Substitutions in a minibinder against a plasmid stabilization system protein

The target, a plasmid stabilization system protein from Planctomycetota (possibly one domain of it): MLVELRPEASDDLVSAAEYFNDKSLGWGDHFLESIESDLLDLEREAGIHALHHGMPCKFASVFPFAIYYRIETSVAMVYAILSCRMDPGVHMTILKDRG

The starting minibinder, 76 residues long: NPMTEAEKRRQLIAEVVEQLMEAFAANGKSDDELLDWLEKGLAKDPELQKDSIEVLKELREQRAASGDGHPAAARQ

The two are predicted to dock like this:
Amino acid sequence: MLVELRPEASDDLVSAAEYFNDKSLGWGDHFLESIESDLLDLEREAGIHALHHGMPCKFASVFPFAIYYRIETSVAMVYAILSCRMDPGVHMTILKDRG
Amino acid sequence: NPMTEAEKRRQLIAEVVEQLMEAFAANGKSDDELLDWLEKGLAKDPELQKDSIEVLKELREQRAASGDGHPAAARQ
Repeated sequence: MLVELRPEASDDLVSAAEYFNDKSLGWGDHFLESIESDLLDLEREAGIHALHHGMPCKFASVFPFAIYYRIETSVAMVYAILSCRMDPGVHMTILKDRG
Repeated sequence: NPMTEAEKRRQLIAEVVEQLMEAFAANGKSDDELLDWLEKGLAKDPELQKDSIEVLKELREQRAASGDGHPAAARQ
């Protein structure tokens, strides 16, 4: 199944990569590579994940992130890629605002 | 004295490695599996790889010495 990112989800990745680069040089690129691999896996896995805050959610394999998506026609549309270290209420608020 | 630049860098790397340990534990993966990822996934960045592996080993030793289990769980 094709996987596409909403602009807000792409912004989530940029912000997270900047956060990890601020920790130590290179971690932002490693974060992005790892999440890109998780998104490739989502092409095969879309539809199998449990709901979190009313939306299907894949947890990233290496970094503590939640990938929220919805199947729209035959596309897995990614709405958010959020740190699991945020409070669950923050995830709910963000998802409510995005869709 | 305030922390040196090397101590600051090490602390910031530890903050990342702790997050990865937390994520692996929440996914049912071991610290040995995280070590394997650090060795393979950071191979093109040998300075960060070396420092991150050293940090992981130190954190494991600290947790073993304190007697704590795997404390971290994924948040919803």

The site on the target comprises Y19, F20, D22, K23, W27 and H30 in helices, and S24, L25, G26, A60, S61, V62, F63, P64 and R85 in loops. Every structure and binding effect here is predicted by computation, not measured. Each round makes a substitution in the parent, meaning the best binder so far, and compares the variant with it.

Round 1. Q: I am deciding whether to order L48N. Is it predicted to bind better or worse than the parent? A: Worse; predicted binding drops sharply. Binder L48, in helix 3, rests against target W27. With asparagine, no reliable complex emerges, so the new contacts are unknown. Losing a hydrophobic partner for the tryptophan may be the cause.

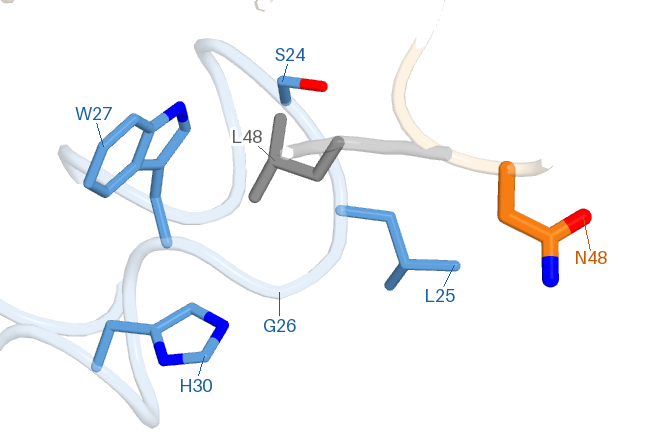
L48N overlaid on the parent's pose near target S24, W27 and H30, with the old side chain gray, the new one orange and target residues blue. Here and below, any dashes link polar atoms that lie close in one sampled model; some don't hold up in repeat predictions, and the text doesn't count them.

Round 2. Q: Assess whether K44A damages predicted binding. A: It doesn't; modelled binding is about the same. Neither lysine nor alanine at this binder loop position makes a lasting target contact, so there is apparently little to lose.

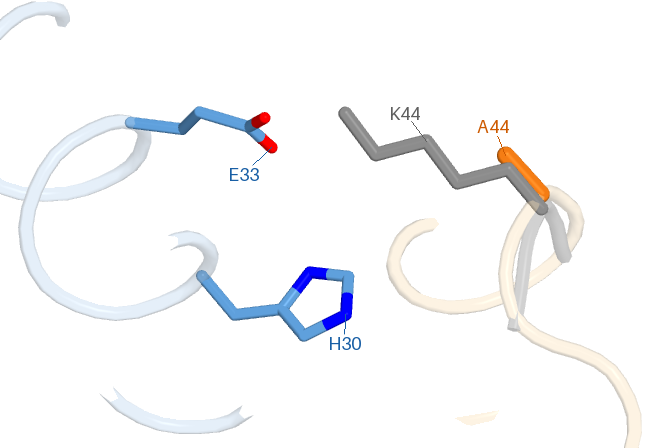
K44A with target H30 and E33.

Round 3. Q: Is L48I expected to bind worse than the parent? A: Yes, it is predicted to be worse. Isoleucine keeps the contact with target W27 and adds target G26. The contacts do not explain the loss, though branching close to the backbone may suit this helix position less well.

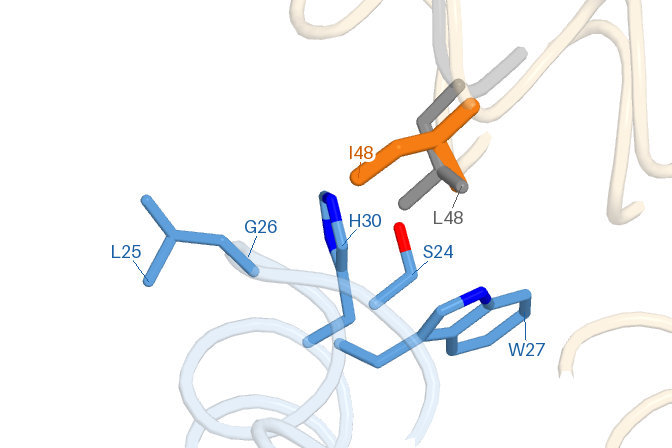
L48I with target G26, W27 and their neighbours.

Round 4. Q: If I order E15P, should I expect better or worse binding? A: Worse; predicted binding falls steeply. Binder E15, in helix 1, forms a salt bridge with target K23, while proline makes no stable contact. New contacts from binder L38 to target W27 and binder L48 to target G26 do not compensate. Proline both removes the charge and tends to distort helices, so either could be responsible.

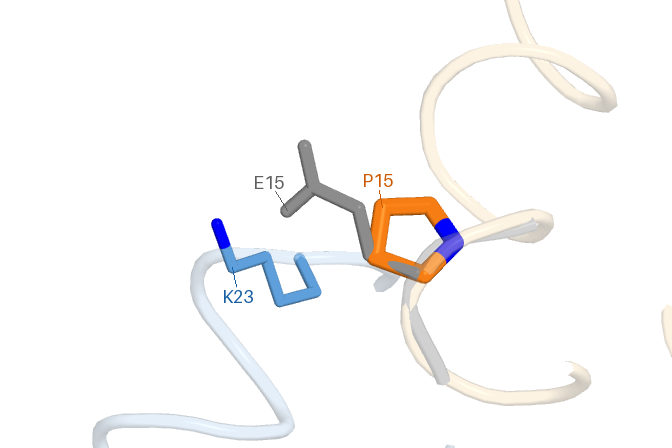
E15P with target K23.

Round 5. Q: Does L20M harm predicted binding? A: It does; modelled binding suffers. Methionine in helix 1 meets the same target residues as leucine: W27, V62 and F63. Binder A23 gains target F63, but binder W37 loses it, and binder K29 loses its hydrogen bond to the backbone of target S61. The longer, more flexible chain seems to unsettle its neighbours.

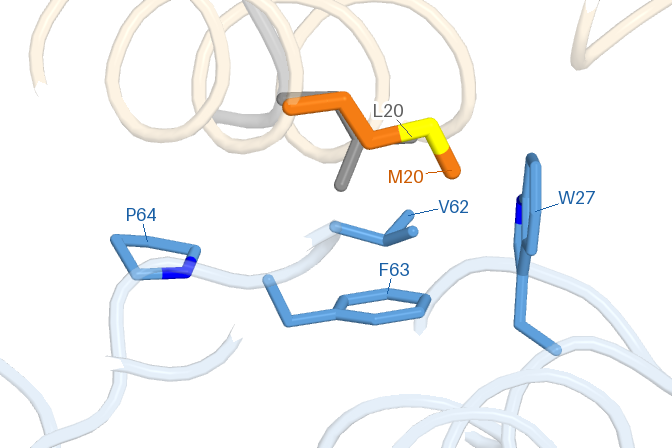
L20M with target W27, V62, F63 and P64.

Round 6. Q: Is L38Y a worse binder than the parent in the prediction? A: Yes, far worse. Binder L38, in helix 2, only grazes target W27, and the tyrosine variant yields no dependable placement on the target. A bulky ring may crowd the interface or the binder's own helices, but no contacts are available to check this.

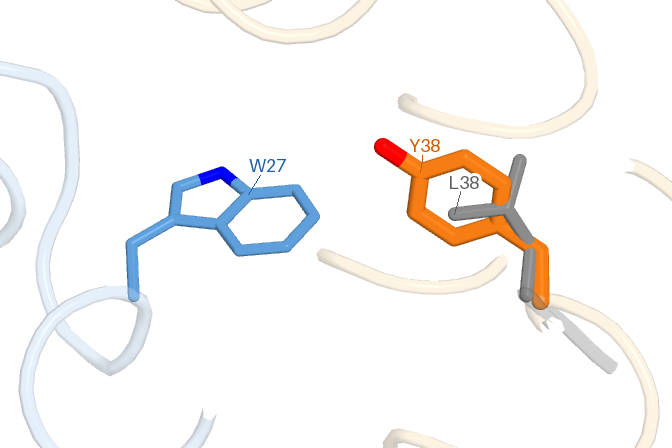
L38Y superimposed on the parent's pose, with target W27.

Round 7. Q: I am considering L12N. Is its predicted binding better or worse? A: Better; modelled binding improves. Binder L12, in helix 1, lies against target K23. Asparagine keeps that contact and adds a hydrogen bond to the lysine's backbone, which suggests that a small amide suits this polar edge. The L12N variant becomes the parent.

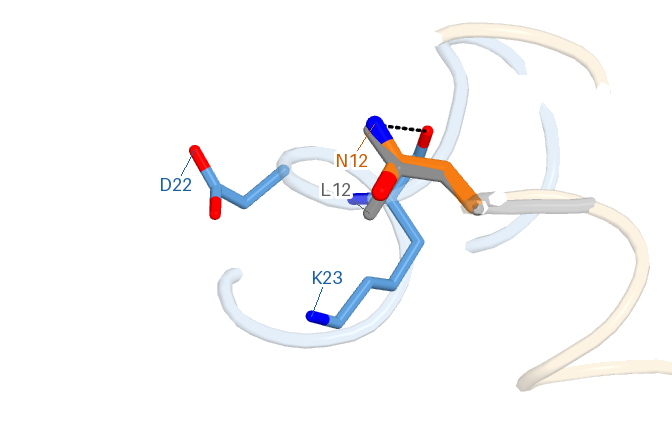
L12N with target D22 and K23.

Round 8. Q: Assess whether F24S damages predicted binding. A: It doesn't; computed binding holds roughly steady. Binder F24, in helix 1, touches target V62, and serine gives up that contact. The ring evidently contributes little, but with no gain the parent stays.

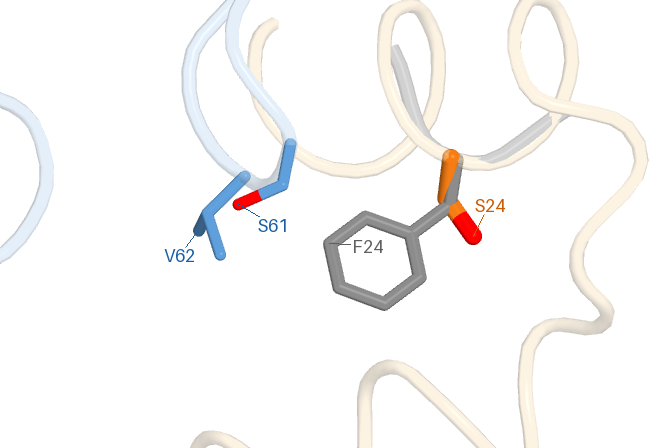
F24S with target S61 and V62.

Round 9. Q: Is V16F expected to bind worse than the parent? A: Yes, much worse in the prediction. Binder V16, in helix 1, nestles among target F20, K23 and W27. Phenylalanine keeps these and reaches target S24. However, binder E15 loses its salt bridge to target K23, and binder Q19 loses both its hydrogen bond to target Y19 and its contact with target P64. The ring probably wedges the helix out of position.

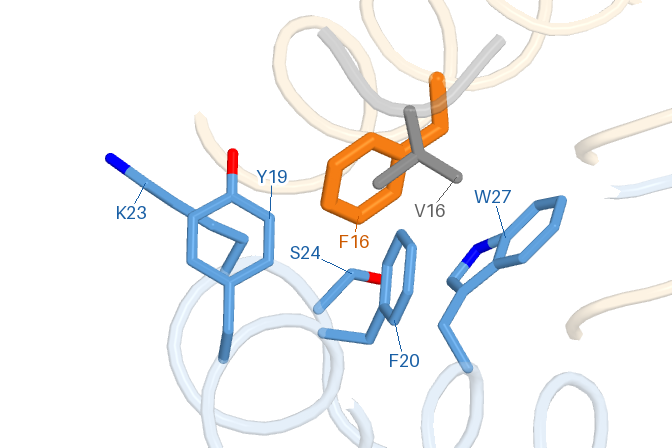
V16F with target Y19, F20, K23, S24 and W27.

Round 10. Q: Would ordering Q19V give me better or worse predicted binding? A: Worse; modelled binding drops. Valine in helix 1 still touches target P64 and R85, but cannot make glutamine's hydrogen bond to target Y19. That bond is the likely missing piece.

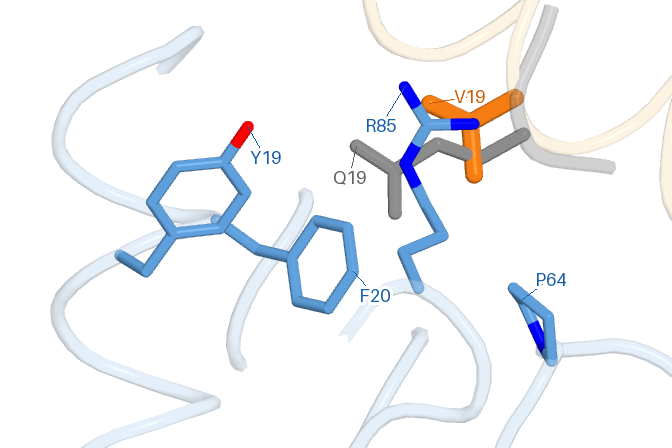
Q19V with target Y19, F20, P64 and R85.

Round 11. Q: Does L48A damage predicted binding? A: It does, severely. Binder L48 touches target G26 and W27 in this parent, whereas alanine holds no lasting contact. The interface rearranges: binder I13 gains target S24 and W27, and binder V17 gains target W27. Meanwhile binder L20 loses target W27, and binder Q19 loses target Y19 and P64. A methyl group seems too short to secure this side of the complex.

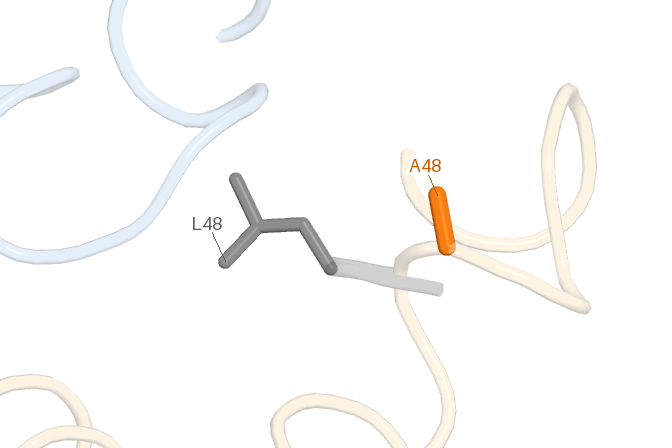
L48A with the parent laid onto the new pose and no target residue near enough to draw.

Round 12. Q: Is N27Q predicted to bind worse than the parent? A: No, it is predicted to be better. In this parent, binder N27 in helix 1 only brushes target A60 and S61. Glutamine hydrogen-bonds to the backbone of both and rests against target S61. Its extra methylene plausibly brings the amide within reach of the loop. The parent is now L12N+N27Q.

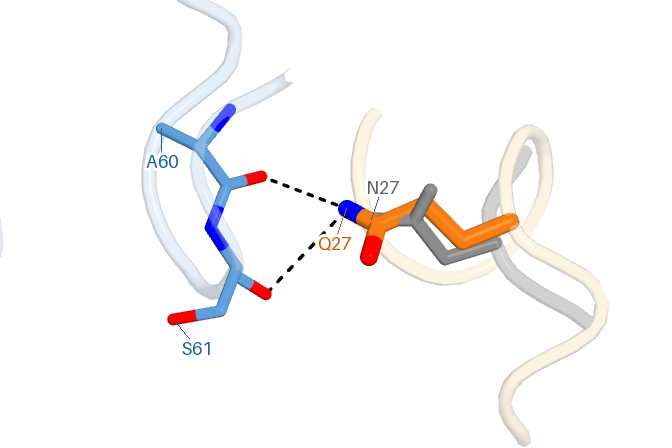
N27Q with target A60 and S61.

Round 13. Q: W37L is a candidate for my order. Is it expected to bind better or worse? A: Worse; predicted binding declines. Binder W37, in helix 2, spans target W27, V62 and F63, while leucine reaches only V62. Binder Q19 gains target F20 and binder L38 gains target W27, but binder Q27 loses its hydrogen bond to target A60. This hydrophobic patch appears to need the broad indole ring.

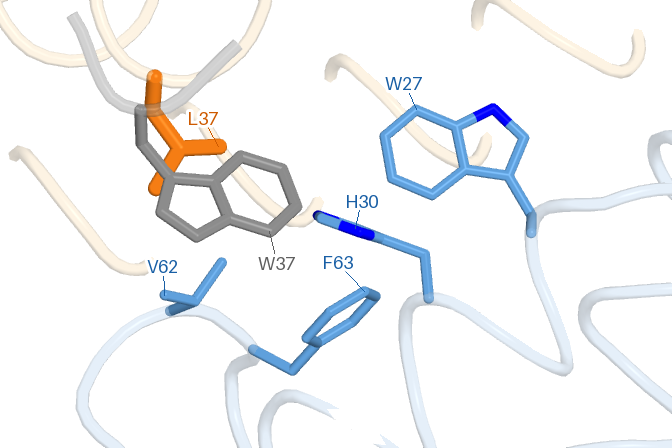
W37L with target W27, H30, V62 and F63.

Round 14. Q: Assess whether A23V hurts predicted binding. A: It doesn't; modelled binding is essentially unchanged. Binder A23, in helix 1, touches target P64, and valine adds target V62 and F63. Binder R9 gains a hydrogen bond to target S24, while binder K29 loses its bond to the backbone of target S61. Gains and losses may cancel, and the parent keeps alanine.

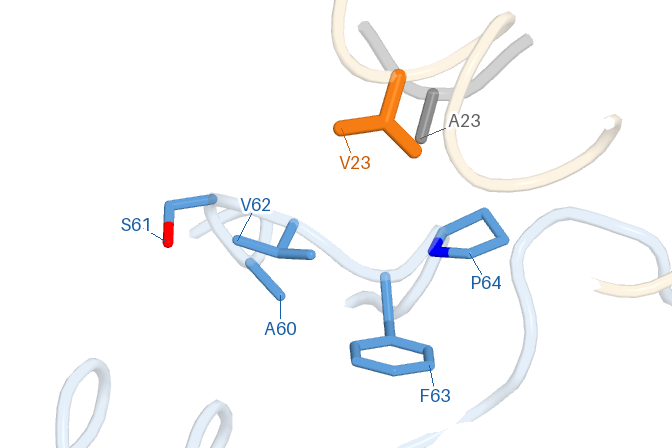
A23V with the target loop from A60 to P64.

Round 15. Q: Is V16M a worse binder than the parent in the prediction? A: Yes, by a wide margin. Methionine keeps target F20 and W27 but trades K23 for F63. As with phenylalanine here, binder Q19 loses target Y19 and P64, again suggesting that extra bulk displaces helix 1.

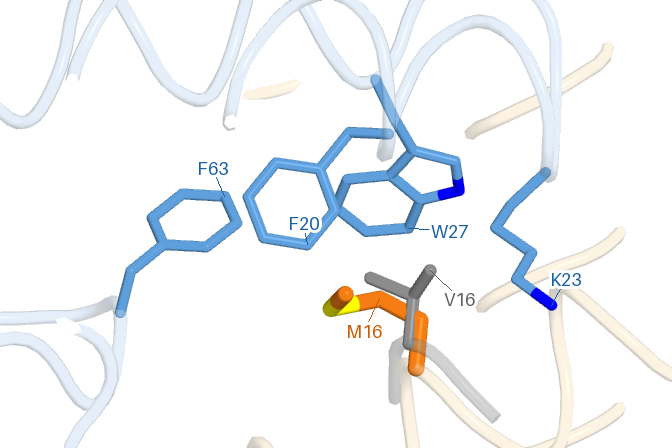
V16M with target F20, K23, W27 and F63.

Round 16. Q: Suppose I order L48N on the present parent. Is predicted binding better or worse? A: Better; modelled binding improves. Asparagine gives up leucine's contact with target G26, stays against target W27, and hydrogen-bonds to target S24 and the backbone of target L25. Binder I13, L38 and D45 also gain contacts with target S24, W27 and H30, respectively.

The same substitution fared badly in round 1, so lost hydrophobicity cannot be the whole explanation there. Perhaps L12N and N27Q steady the complex enough for the amide to find its partners, though neither is tested alone with it. The parent becomes L12N+N27Q+L48N.

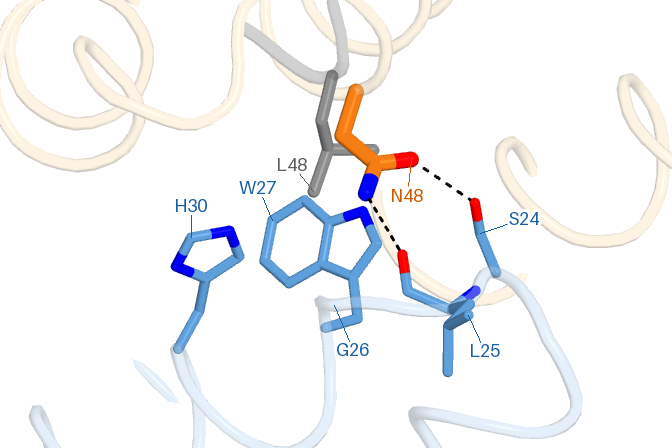
L48N with target S24, L25, G26, W27 and H30.

Round 17. Q: Does V16T impair predicted binding? A: It does; computed binding falls sharply. The model finds no trustworthy arrangement to replace valine's contacts with target F20, K23 and W27. Threonine is close to valine in shape, so its hydroxyl is probably unwelcome between the aromatic rings. Taken with V16F and V16M, this suggests that both size and nonpolar character matter.

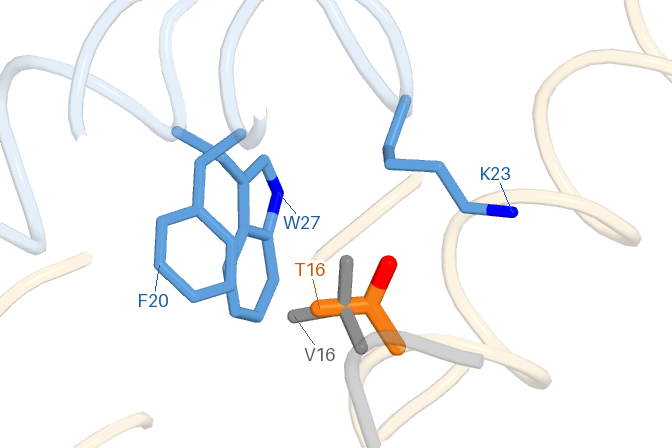
V16T with target F20, K23 and W27.

Round 18. Q: Is N48E expected to bind worse than the parent? A: Yes, far worse in the prediction. Glutamate touches and hydrogen-bonds to target W27 but loses asparagine's bonds to target S24 and L25. Binder I13 also loses target S24, and binder D45 loses its hydrogen bond and contact with target H30. A longer, charged side chain that cannot donate hydrogen bonds seems a poor substitute for the amide.

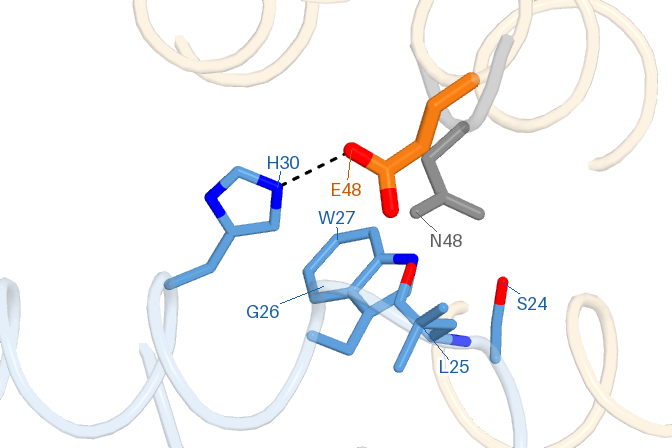
N48E with target S24, L25, W27 and their neighbours.

Round 19. Q: Should I expect better or worse binding if I order D45H? A: Worse; predicted binding drops. Binder D45, in the loop before helix 3, touches and hydrogen-bonds to target H30. Histidine keeps only the touch. Binder N48 gains a hydrogen bond to target H30 and binder S52 meets target W27, but binder L38 and N48 lose target W27, and binder I13 loses target S24. The small carboxylate may help keep this region aligned.

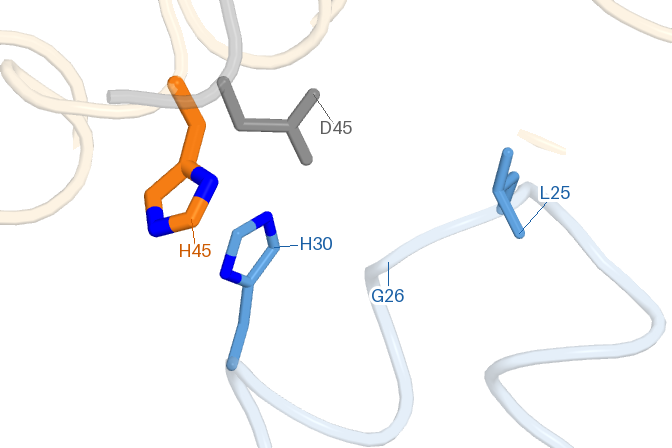
D45H with target L25, G26 and H30.

The best design overall is L12N+N27Q+L48N, predicted to bind far better than the start, with a confidently modelled interface: NPMTEAEKRRQNIAEVVEQLMEAFAAQGKSDDELLDWLEKGLAKDPENQKDSIEVLKELREQRAASGDGHPAAARQ

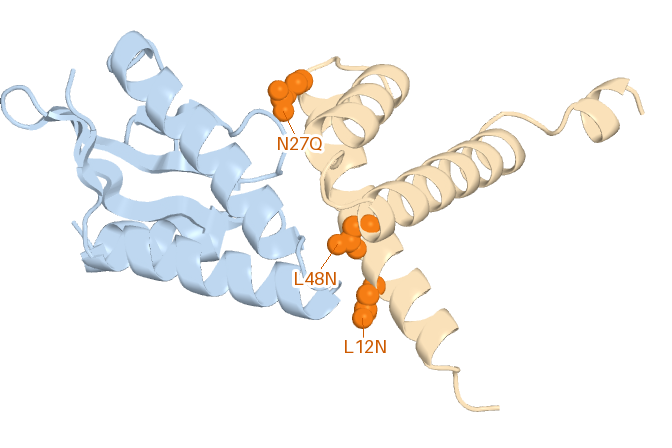
The final complex, with the target pale blue, the binder pale orange and the side chains that differ from the start as orange spheres.

The predictions favor a closely fitted hydrophobic centre over target F20, W27, V62 and F63. On the binder, that means small, nonpolar valine at 16, leucine at 20 and broad tryptophan at 37, with L38 and L42 also against target W27.

Around that centre, they favor polar side chains of the right length. Binder E15 pairs with target K23, binder Q19 with target Y19, binder Q27 with the backbone of target A60 and S61, and binder D45 with target H30. Asparagine is preferred to leucine at binder position 12, although its backbone hydrogen bond is absent from the final model. At binder position 48, asparagine reaches target S24 and L25, but is favored only in the parent carrying L12N+N27Q. Binder E22 forms a salt bridge with target R85, and binder K29 bonds to the backbone of target S61, though neither is tested by substitution.

Binder positions 23, 24 and 44 tolerate the changes tried. The predictions disfavor bulk or a hydroxyl at 16, proline at 15, valine at 19, methionine at 20, leucine at 37, tyrosine at 38, histidine at 45, and alanine, isoleucine or glutamate at 48. Added contacts alone are a poor guide, because they often come at the expense of neighbouring hydrogen bonds.